# A minibinder for methionyl-tRNA formyltransferase, mutation by mutation

The target sequence, from a betaproteobacterial methionyl-tRNA formyltransferase: MKVIFAGTPDFAAAALKAVAAAGFEIPLVLTQPDRPKGRGMQLTAPPVKQAALELGLRVAQPENCATTPKPCKCSKRSRRT

The starting minibinder, 78 residues long: SGGGSPDETIALEPVSALGRRLDAIEARGEASRETFEAAFDDFVRRLRAIAPSPEAAERIIRVIRPVFEADVRRRLAS

Structure prediction before any mutation:
């Protein structure tokens, strides 16, 4: 059985690790795009992405930027939960 | 019967929803075994609604339950 894992928060990252350890095949992990965290302008991967990369899993971050002329503005005026 | 040649596939979106709900319960100061278990019960219902078979749902529940228990234990220990 194949599992497509979608999630972002820390709990979902822990769940991803458990699903992988149980021997499920995980062809794809979906999570939100990286976001700024800490000092500087470095982007930080969501917890689920960090876990997926440690496990060697394929990650997709469906950020629909392909058709929009996206400016490279690193603005942090918005906050989200 | 999960369809001809392709392997069975399930999307585990309900796990992320459970995580967000646990965070919300804690943020409201309503952290308790009972409130967290209610969130887990909702996750189980959602999972069973999307699983390709009852056995597939049960396998996933067995994997997620210990993660949930460890997470709840951590939140309650503060």
């Amino acid at each position: 059985m194949k599992v497509i894992f979608a999630g972002t928060p820390d709990f979902a990252a822990a769940a991803l690790k458990a699903v992988a350890a149980a021997g499920f095949e995980i062809p794809l992990v979906l999570t939100q795009p990286d976001r700024p965290k800490g000092r500087g302008m470095q982007l930080t991967a969501p917890p689920v992405k960090q876990a997926a990369l440690e496990l060697g899993l394929r990650v997709a971050q469906p950020e629909n930027c392909a058709t929009t002329p996206k400016p490279c503005k690193c603005s942090k005026r918005s906050r989200r939960t | 019967s999960g369809g001809g040649s392709p392997d069975e596939t399930i999307a585990l979106e309900p796990v992320s929803a459970l995580g967000r709900r646990l965070d919300a319960i804690e943020a409201r100061g309503e952290a308790s075994r009972e409130t967290f278990e209610a969130a887990f019960d909702d996750f189980v219902r959602r999972l069973r609604a999307i699983a390709p078979s009852p056995e597939a749902a049960e396998r996933i529940i067995r994997v997620i339950r210990p993660v949930f228990e460890a997470d709840v234990r951590r939140r309650l220990a503060s």

The site comprises a target strand (Lys2 to Ala6), the following loop (Gly7 to Pro9) and a helix presenting Phe11, Val19 and several alanines, with Met1 and Phe24 in flanking loops. The binder's strand pairs with the target's through backbone hydrogen bonds. Its first and third helices gather around target Phe11, and the third also runs along the target helix to Phe24 and Met1.

All structures and effects described here come from computation, with no experimental measurement. Each mutation is made in the best design so far and judged against it.

## p.Ile10Leu

The mutation p.Ile10Leu, in the binder's strand, leaves predicted affinity about the same. Leucine keeps the backbone hydrogen bonds to target Lys2 and Ile4 but gives up isoleucine's contact with Val3, while binder Val63 loses target Ala22. The strand pairing may matter more here than the exact side-chain shape. Ile10 stays.

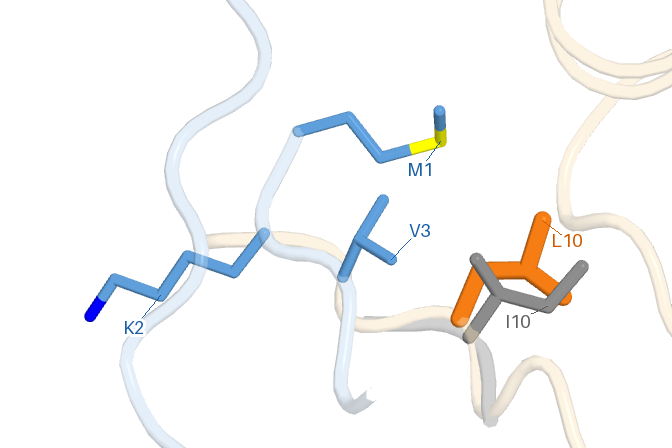
Binder p.Ile10Leu beside target Met1, Lys2 and Val3, with the old side chain gray, the new one orange and target residues blue. In every panel, a dashed line is a polar contact in that particular model; only those that persist from model to model count as bonds in the text.

## p.Val63Ile

In the third helix, p.Val63Ile is predicted to be tolerated, without benefit. Valine lies against target Ala18, Val19 and Ala22, and the larger isoleucine also reaches Phe24. Valine apparently covers this nonpolar patch well enough, and it is retained.

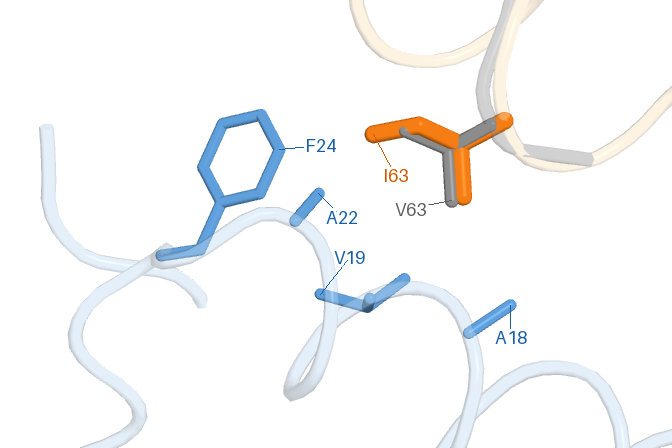
Binder p.Val63Ile with target Ala18, Val19, Ala22 and Phe24.

## p.Glu13Asp

Predicted binding is essentially unchanged by p.Glu13Asp, at the start of the first helix. Both acidic residues only graze target Ala6, so shortening the side chain has little to disturb. The mutation is set aside.

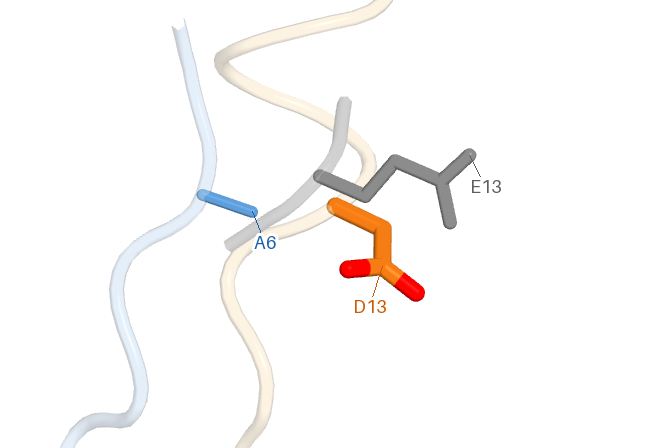
Binder p.Glu13Asp near target Ala6.

## p.Ile60Thr

The design with p.Ile60Thr, in the third helix, is predicted to bind about as well as the starting design. Isoleucine rests against target Met1 and Phe24, which the smaller, more polar threonine hardly reaches. Binder Val63 gains contact with target Phe24, perhaps offsetting the loss. Ile60 is kept.

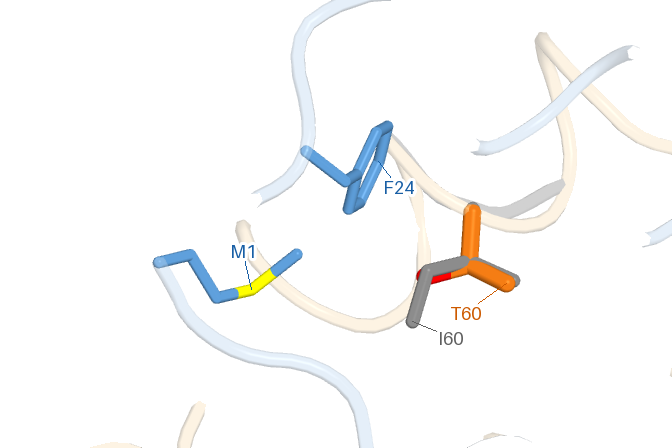
Binder p.Ile60Thr with target Met1 and Phe24, the old binder superimposed on the new pose.

## p.Ile64Leu

One helical turn along, p.Ile64Leu is predicted to be neutral. Either isomer supplies a hydrophobic surface for target Ala15. Binder Val67 loses its own contact with that alanine, at no evident cost, and the starting design remains the best so far.

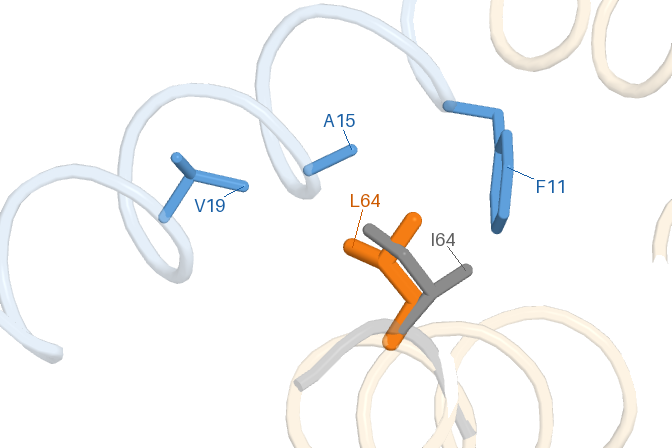
Binder p.Ile64Leu among target Phe11, Ala15 and Val19.

## p.Asp71Asn

Predicted affinity holds steady with p.Asp71Asn, late in the third helix. Aspartate and its similarly shaped amide both lie against target Phe11, which suggests that this contact does not depend on a negative charge. The mutation is not adopted.

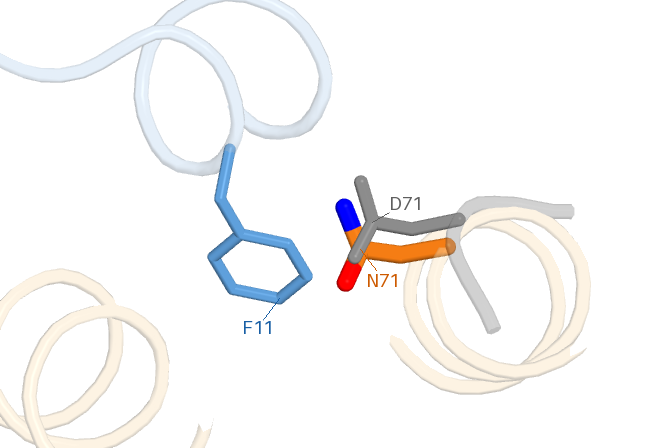
Binder p.Asp71Asn next to target Phe11.

## p.Ala56Lys

Early in the third helix, p.Ala56Lys is predicted neither to strengthen nor to weaken binding. Lysine meets target Met1, as alanine does. Elsewhere, binder Ser16 gains contact with target Gly7 and binder Val63 with target Phe24, but added contacts need not bring an advantage. Ala56 remains.

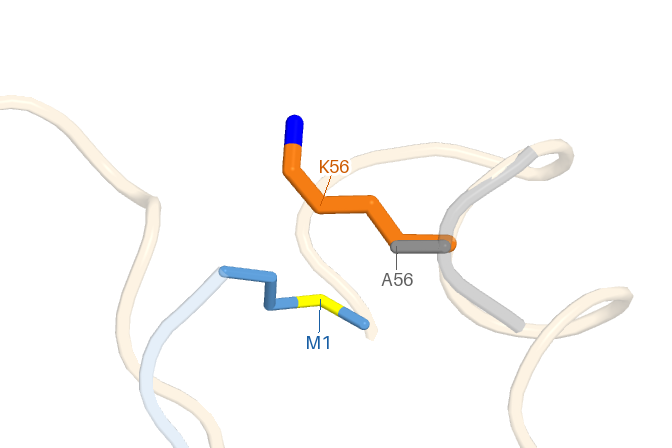
Binder p.Ala56Lys alongside target Met1.

## p.Arg20Asn

The first-helix mutation p.Arg20Asn gives a comparable predicted binder. Arginine has no lasting contact with the target, and asparagine merely brushes target Pro9, as expected of a peripheral position. Binder Glu8 also comes against target Met1. The mutation is not carried forward.

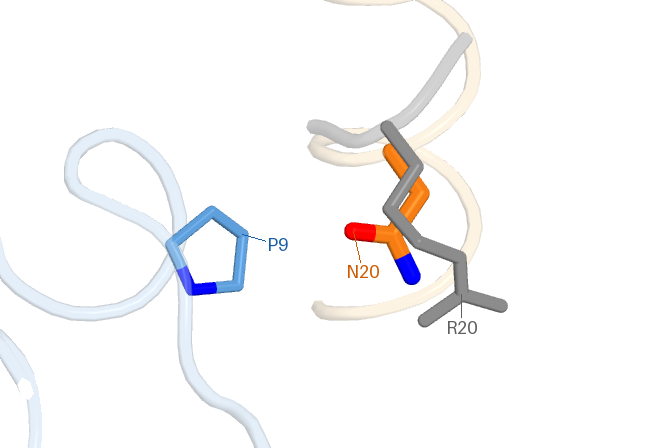
Binder p.Arg20Asn near target Pro9.

## p.Ser16Asn

With p.Ser16Asn, also in the first helix, predicted affinity rises. Serine only skims target Ala6 to Pro9 and Ala12. Asparagine settles against target Gly7 and forms a hydrogen bond to the backbone of Thr8.

Loops often leave peptide groups available for hydrogen bonding, and the longer amide side chain probably reaches one that serine cannot. This design becomes the best so far.

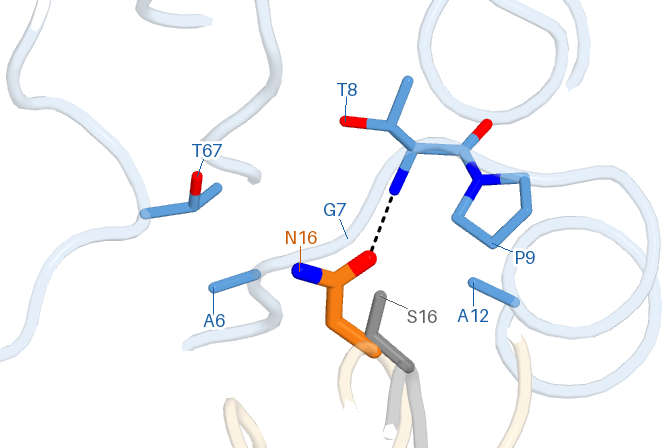
Binder p.Ser16Asn with target Ala6, Gly7, Thr8, Pro9, Ala12 and Thr67.

## p.Glu8Asp

In the loop before the binder's strand, p.Glu8Asp makes no appreciable difference to predicted binding. The hydrogen bond to target Lys2 joins backbone to backbone and survives the shortening of the side chain. Glu8 is retained.

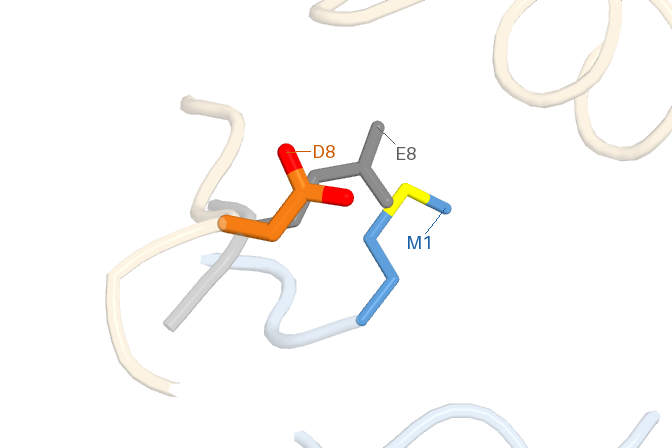
Binder p.Glu8Asp beside target Met1.

## p.Ala11Tyr

The strand mutation p.Ala11Tyr is predicted to strengthen binding. Alanine scarcely reaches target Ile4, whereas tyrosine spreads across Ile4, Ala6 and Leu30. Binder Leu12 also gains a backbone hydrogen bond to target Ala6, and binder Glu13 closes against the same residue.

Side chains alternate between the faces of a strand, so target Ile4 and Ala6 offer a shared nonpolar surface suited to a broad ring. The gain may come from covering it, from the extended strand pairing, or from both. Tyr11 joins Asn16 in the best design so far.

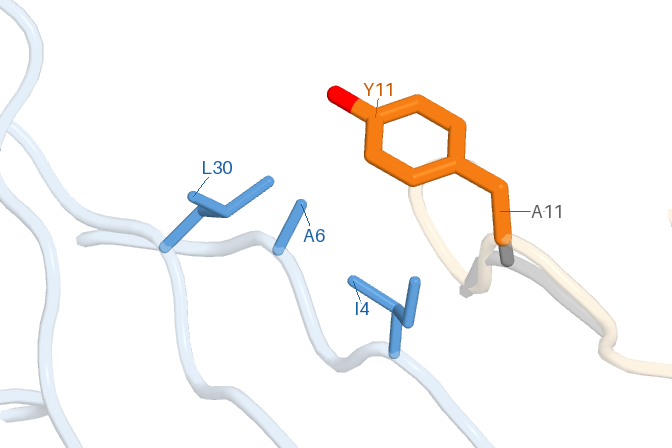
Binder p.Ala11Tyr with target Ile4, Ala6 and Leu30.

## p.Glu13Pro

Predicted affinity falls with p.Glu13Pro, where the binder's strand gives way to its first helix. Proline exchanges glutamate's contact with target Ala6 for contacts with target Thr68 and Pro69. Binder Leu12 loses its hydrogen bond to target Ala6, and binder Tyr11 loses target Leu30. Proline's ring restricts the backbone, plausibly disturbing the end of the paired strand. The mutation is discarded.

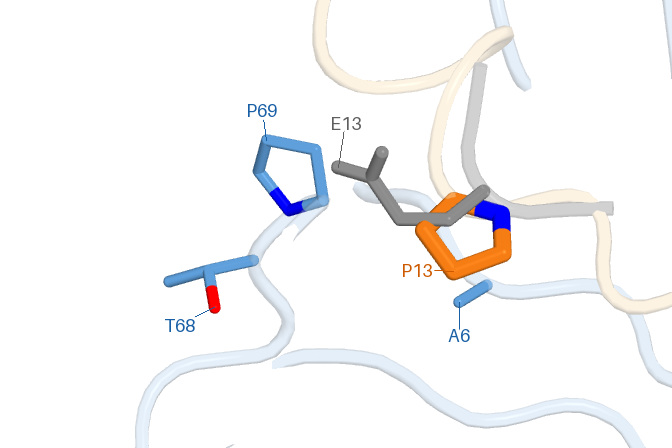
Binder p.Glu13Pro with target Ala6, Thr68 and Pro69.

## p.Leu12Ile

The design carrying p.Leu12Ile, in the strand, is a far poorer predicted binder. Like leucine, isoleucine contacts target Val3 and Phe5 and keeps the backbone hydrogen bond to Ile4, but the bond to Ala6 disappears.

Isoleucine branches closer to the backbone and may fit this space only by displacing the strand. The lost bond alone seems insufficient to explain so large an effect, since p.Glu13Pro loses it at less cost. Leu12 stays.

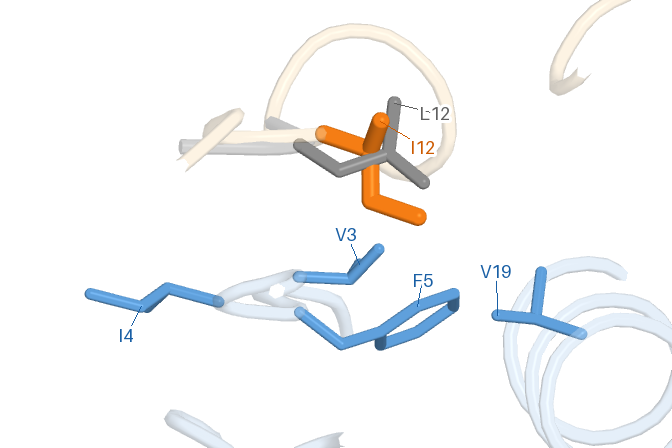
Binder p.Leu12Ile among target Val3, Ile4, Phe5 and Val19.

## p.Asp71Arg

Reversing a charge in the third helix, p.Asp71Arg is predicted to weaken binding. Arginine preserves aspartate's contact with target Phe11, and binder Ile64 newly meets that ring, so the contacts do not explain the decline. Given the earlier tolerance of asparagine, arginine's length or positive charge is a likelier cause than removal of the acid. Asp71 is kept.

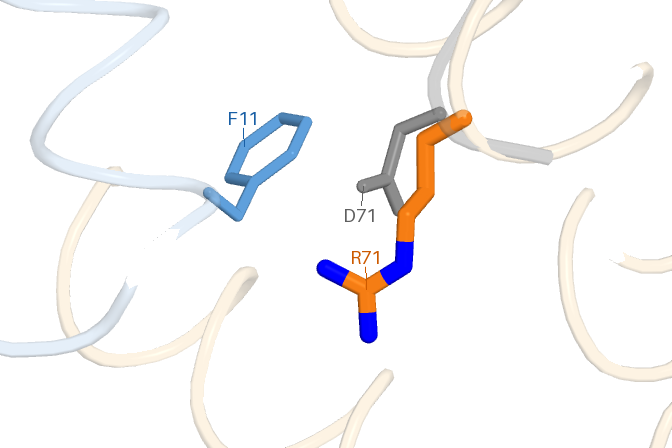
Binder p.Asp71Arg next to target Phe11.

## p.Phe68Val

In the same helix, p.Phe68Val is predicted to be damaging. Both residues touch target Phe11, but valine offers less surface and no aromatic ring. It probably encloses Phe11 less fully, and may also give less support to the binder's own core. Phe68 remains.

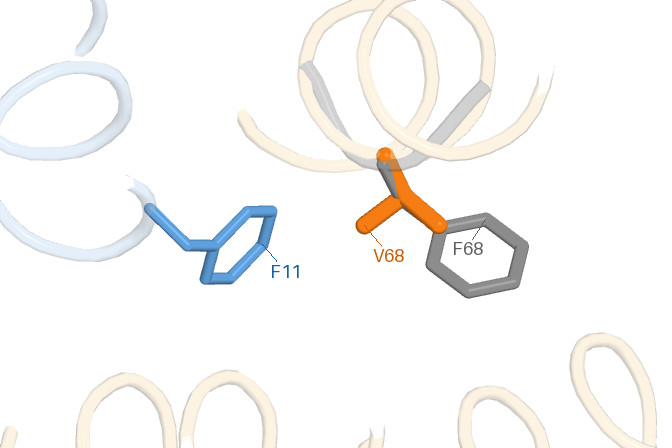
Binder p.Phe68Val beside target Phe11.

## p.Glu13Arg

With p.Glu13Arg, at the start of the first helix, the design is predicted to bind better. Arginine lies against target Ala6 just as glutamate does, and no new contact accounts for the gain.

The target sequence has a net positive charge, so simple overall attraction is an unlikely reason. With aspartate neutral in an earlier design and proline unfavorable, arginine may suit the local conformation or the binder's own charge pattern, though this is conjecture. Arg13 is carried forward with Tyr11 and Asn16.

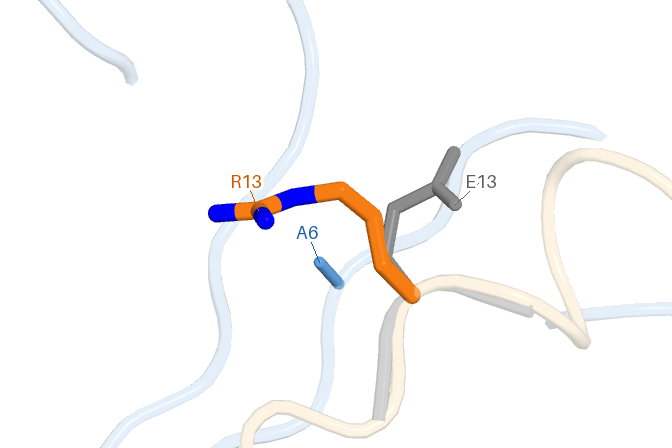
Binder p.Glu13Arg near target Ala6.

## p.Gly19Tyr

Predicted affinity falls steeply with p.Gly19Tyr, in the first helix. Glycine makes only glancing contact with target Pro9 and Phe11, while tyrosine presses against both and against Ala12. However, binder Asn16 loses its contact with target Gly7 and its hydrogen bond to Thr8, and distant binder Ile60 loses target Met1.

Glycine's lack of a side chain probably lets the helix approach the target closely, and a bulky ring appears to shift the whole binder. Gly19 is retained.

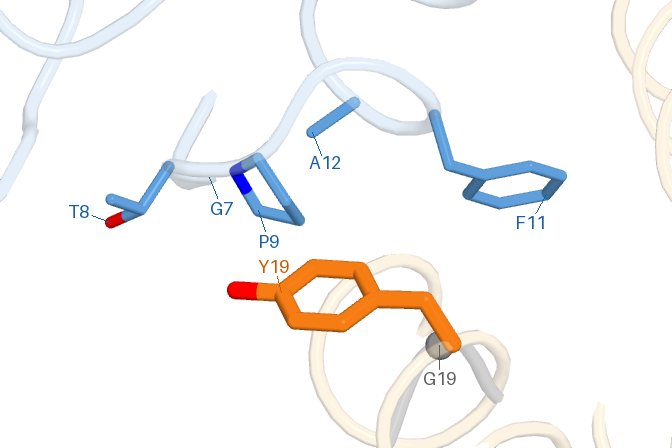
Binder p.Gly19Tyr with target Gly7, Thr8, Pro9, Phe11 and Ala12, the old binder superimposed on the new pose.

## The final design: p.Ala11Tyr/p.Glu13Arg/p.Ser16Asn

The best design overall has the sequence: SGGGSPDETIYLRPVNALGRRLDAIEARGEASRETFEAAFDDFVRRLRAIAPSPEAAERIIRVIRPVFEADVRRRLAS

It is predicted to bind far better than the starting design, and its interface is modelled with confidence. Some contacts vary between models: here binder Tyr11 keeps only target Ile4 as a firm partner, and the starting salt bridge between binder Asp7 and target Lys2 is absent.

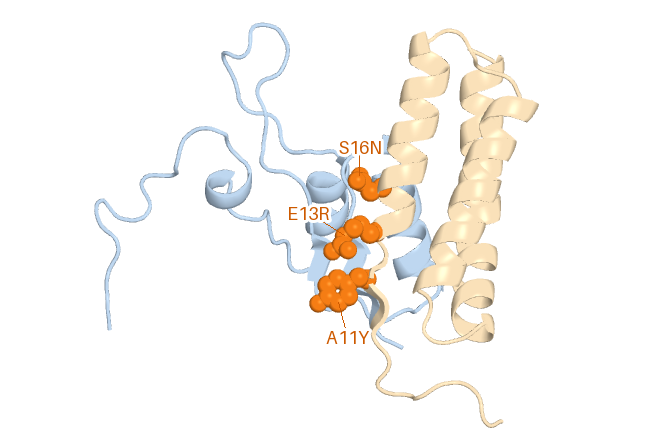
The final complex, with the target pale blue, the binder pale orange and the side chains of p.Ala11Tyr/p.Glu13Arg/p.Ser16Asn as orange spheres.

## What this target wants from a binder

The predictions favor a binder whose residues 8, 10 and 12 pair with the target backbone at Lys2, Ile4 and Ala6. In and just beyond this strand, they favor a broad side chain such as tyrosine at binder position 11, leucine at 12 against target Val3 and Phe5, and arginine at 13. At binder position 16 they prefer asparagine, a polar side chain able to reach the backbone of the target loop.

The rest of the modelled interface is largely nonpolar. Binder Val15, Leu18, Leu22, Val67 and Phe68 surround target Phe11, with the aromatic ring preferred to valine at 68 and a short polar residue sufficient at 71. Binder positions 56, 60, 63 and 64 cover the target helix and its flanks, and each accepts the substitution tried without gain.

The predictions argue against isoleucine at binder position 12, proline at 13, a bulky ring at 19 and arginine at 71. They favor new contacts that leave the strand pairing and the hydrogen bond to the target loop intact.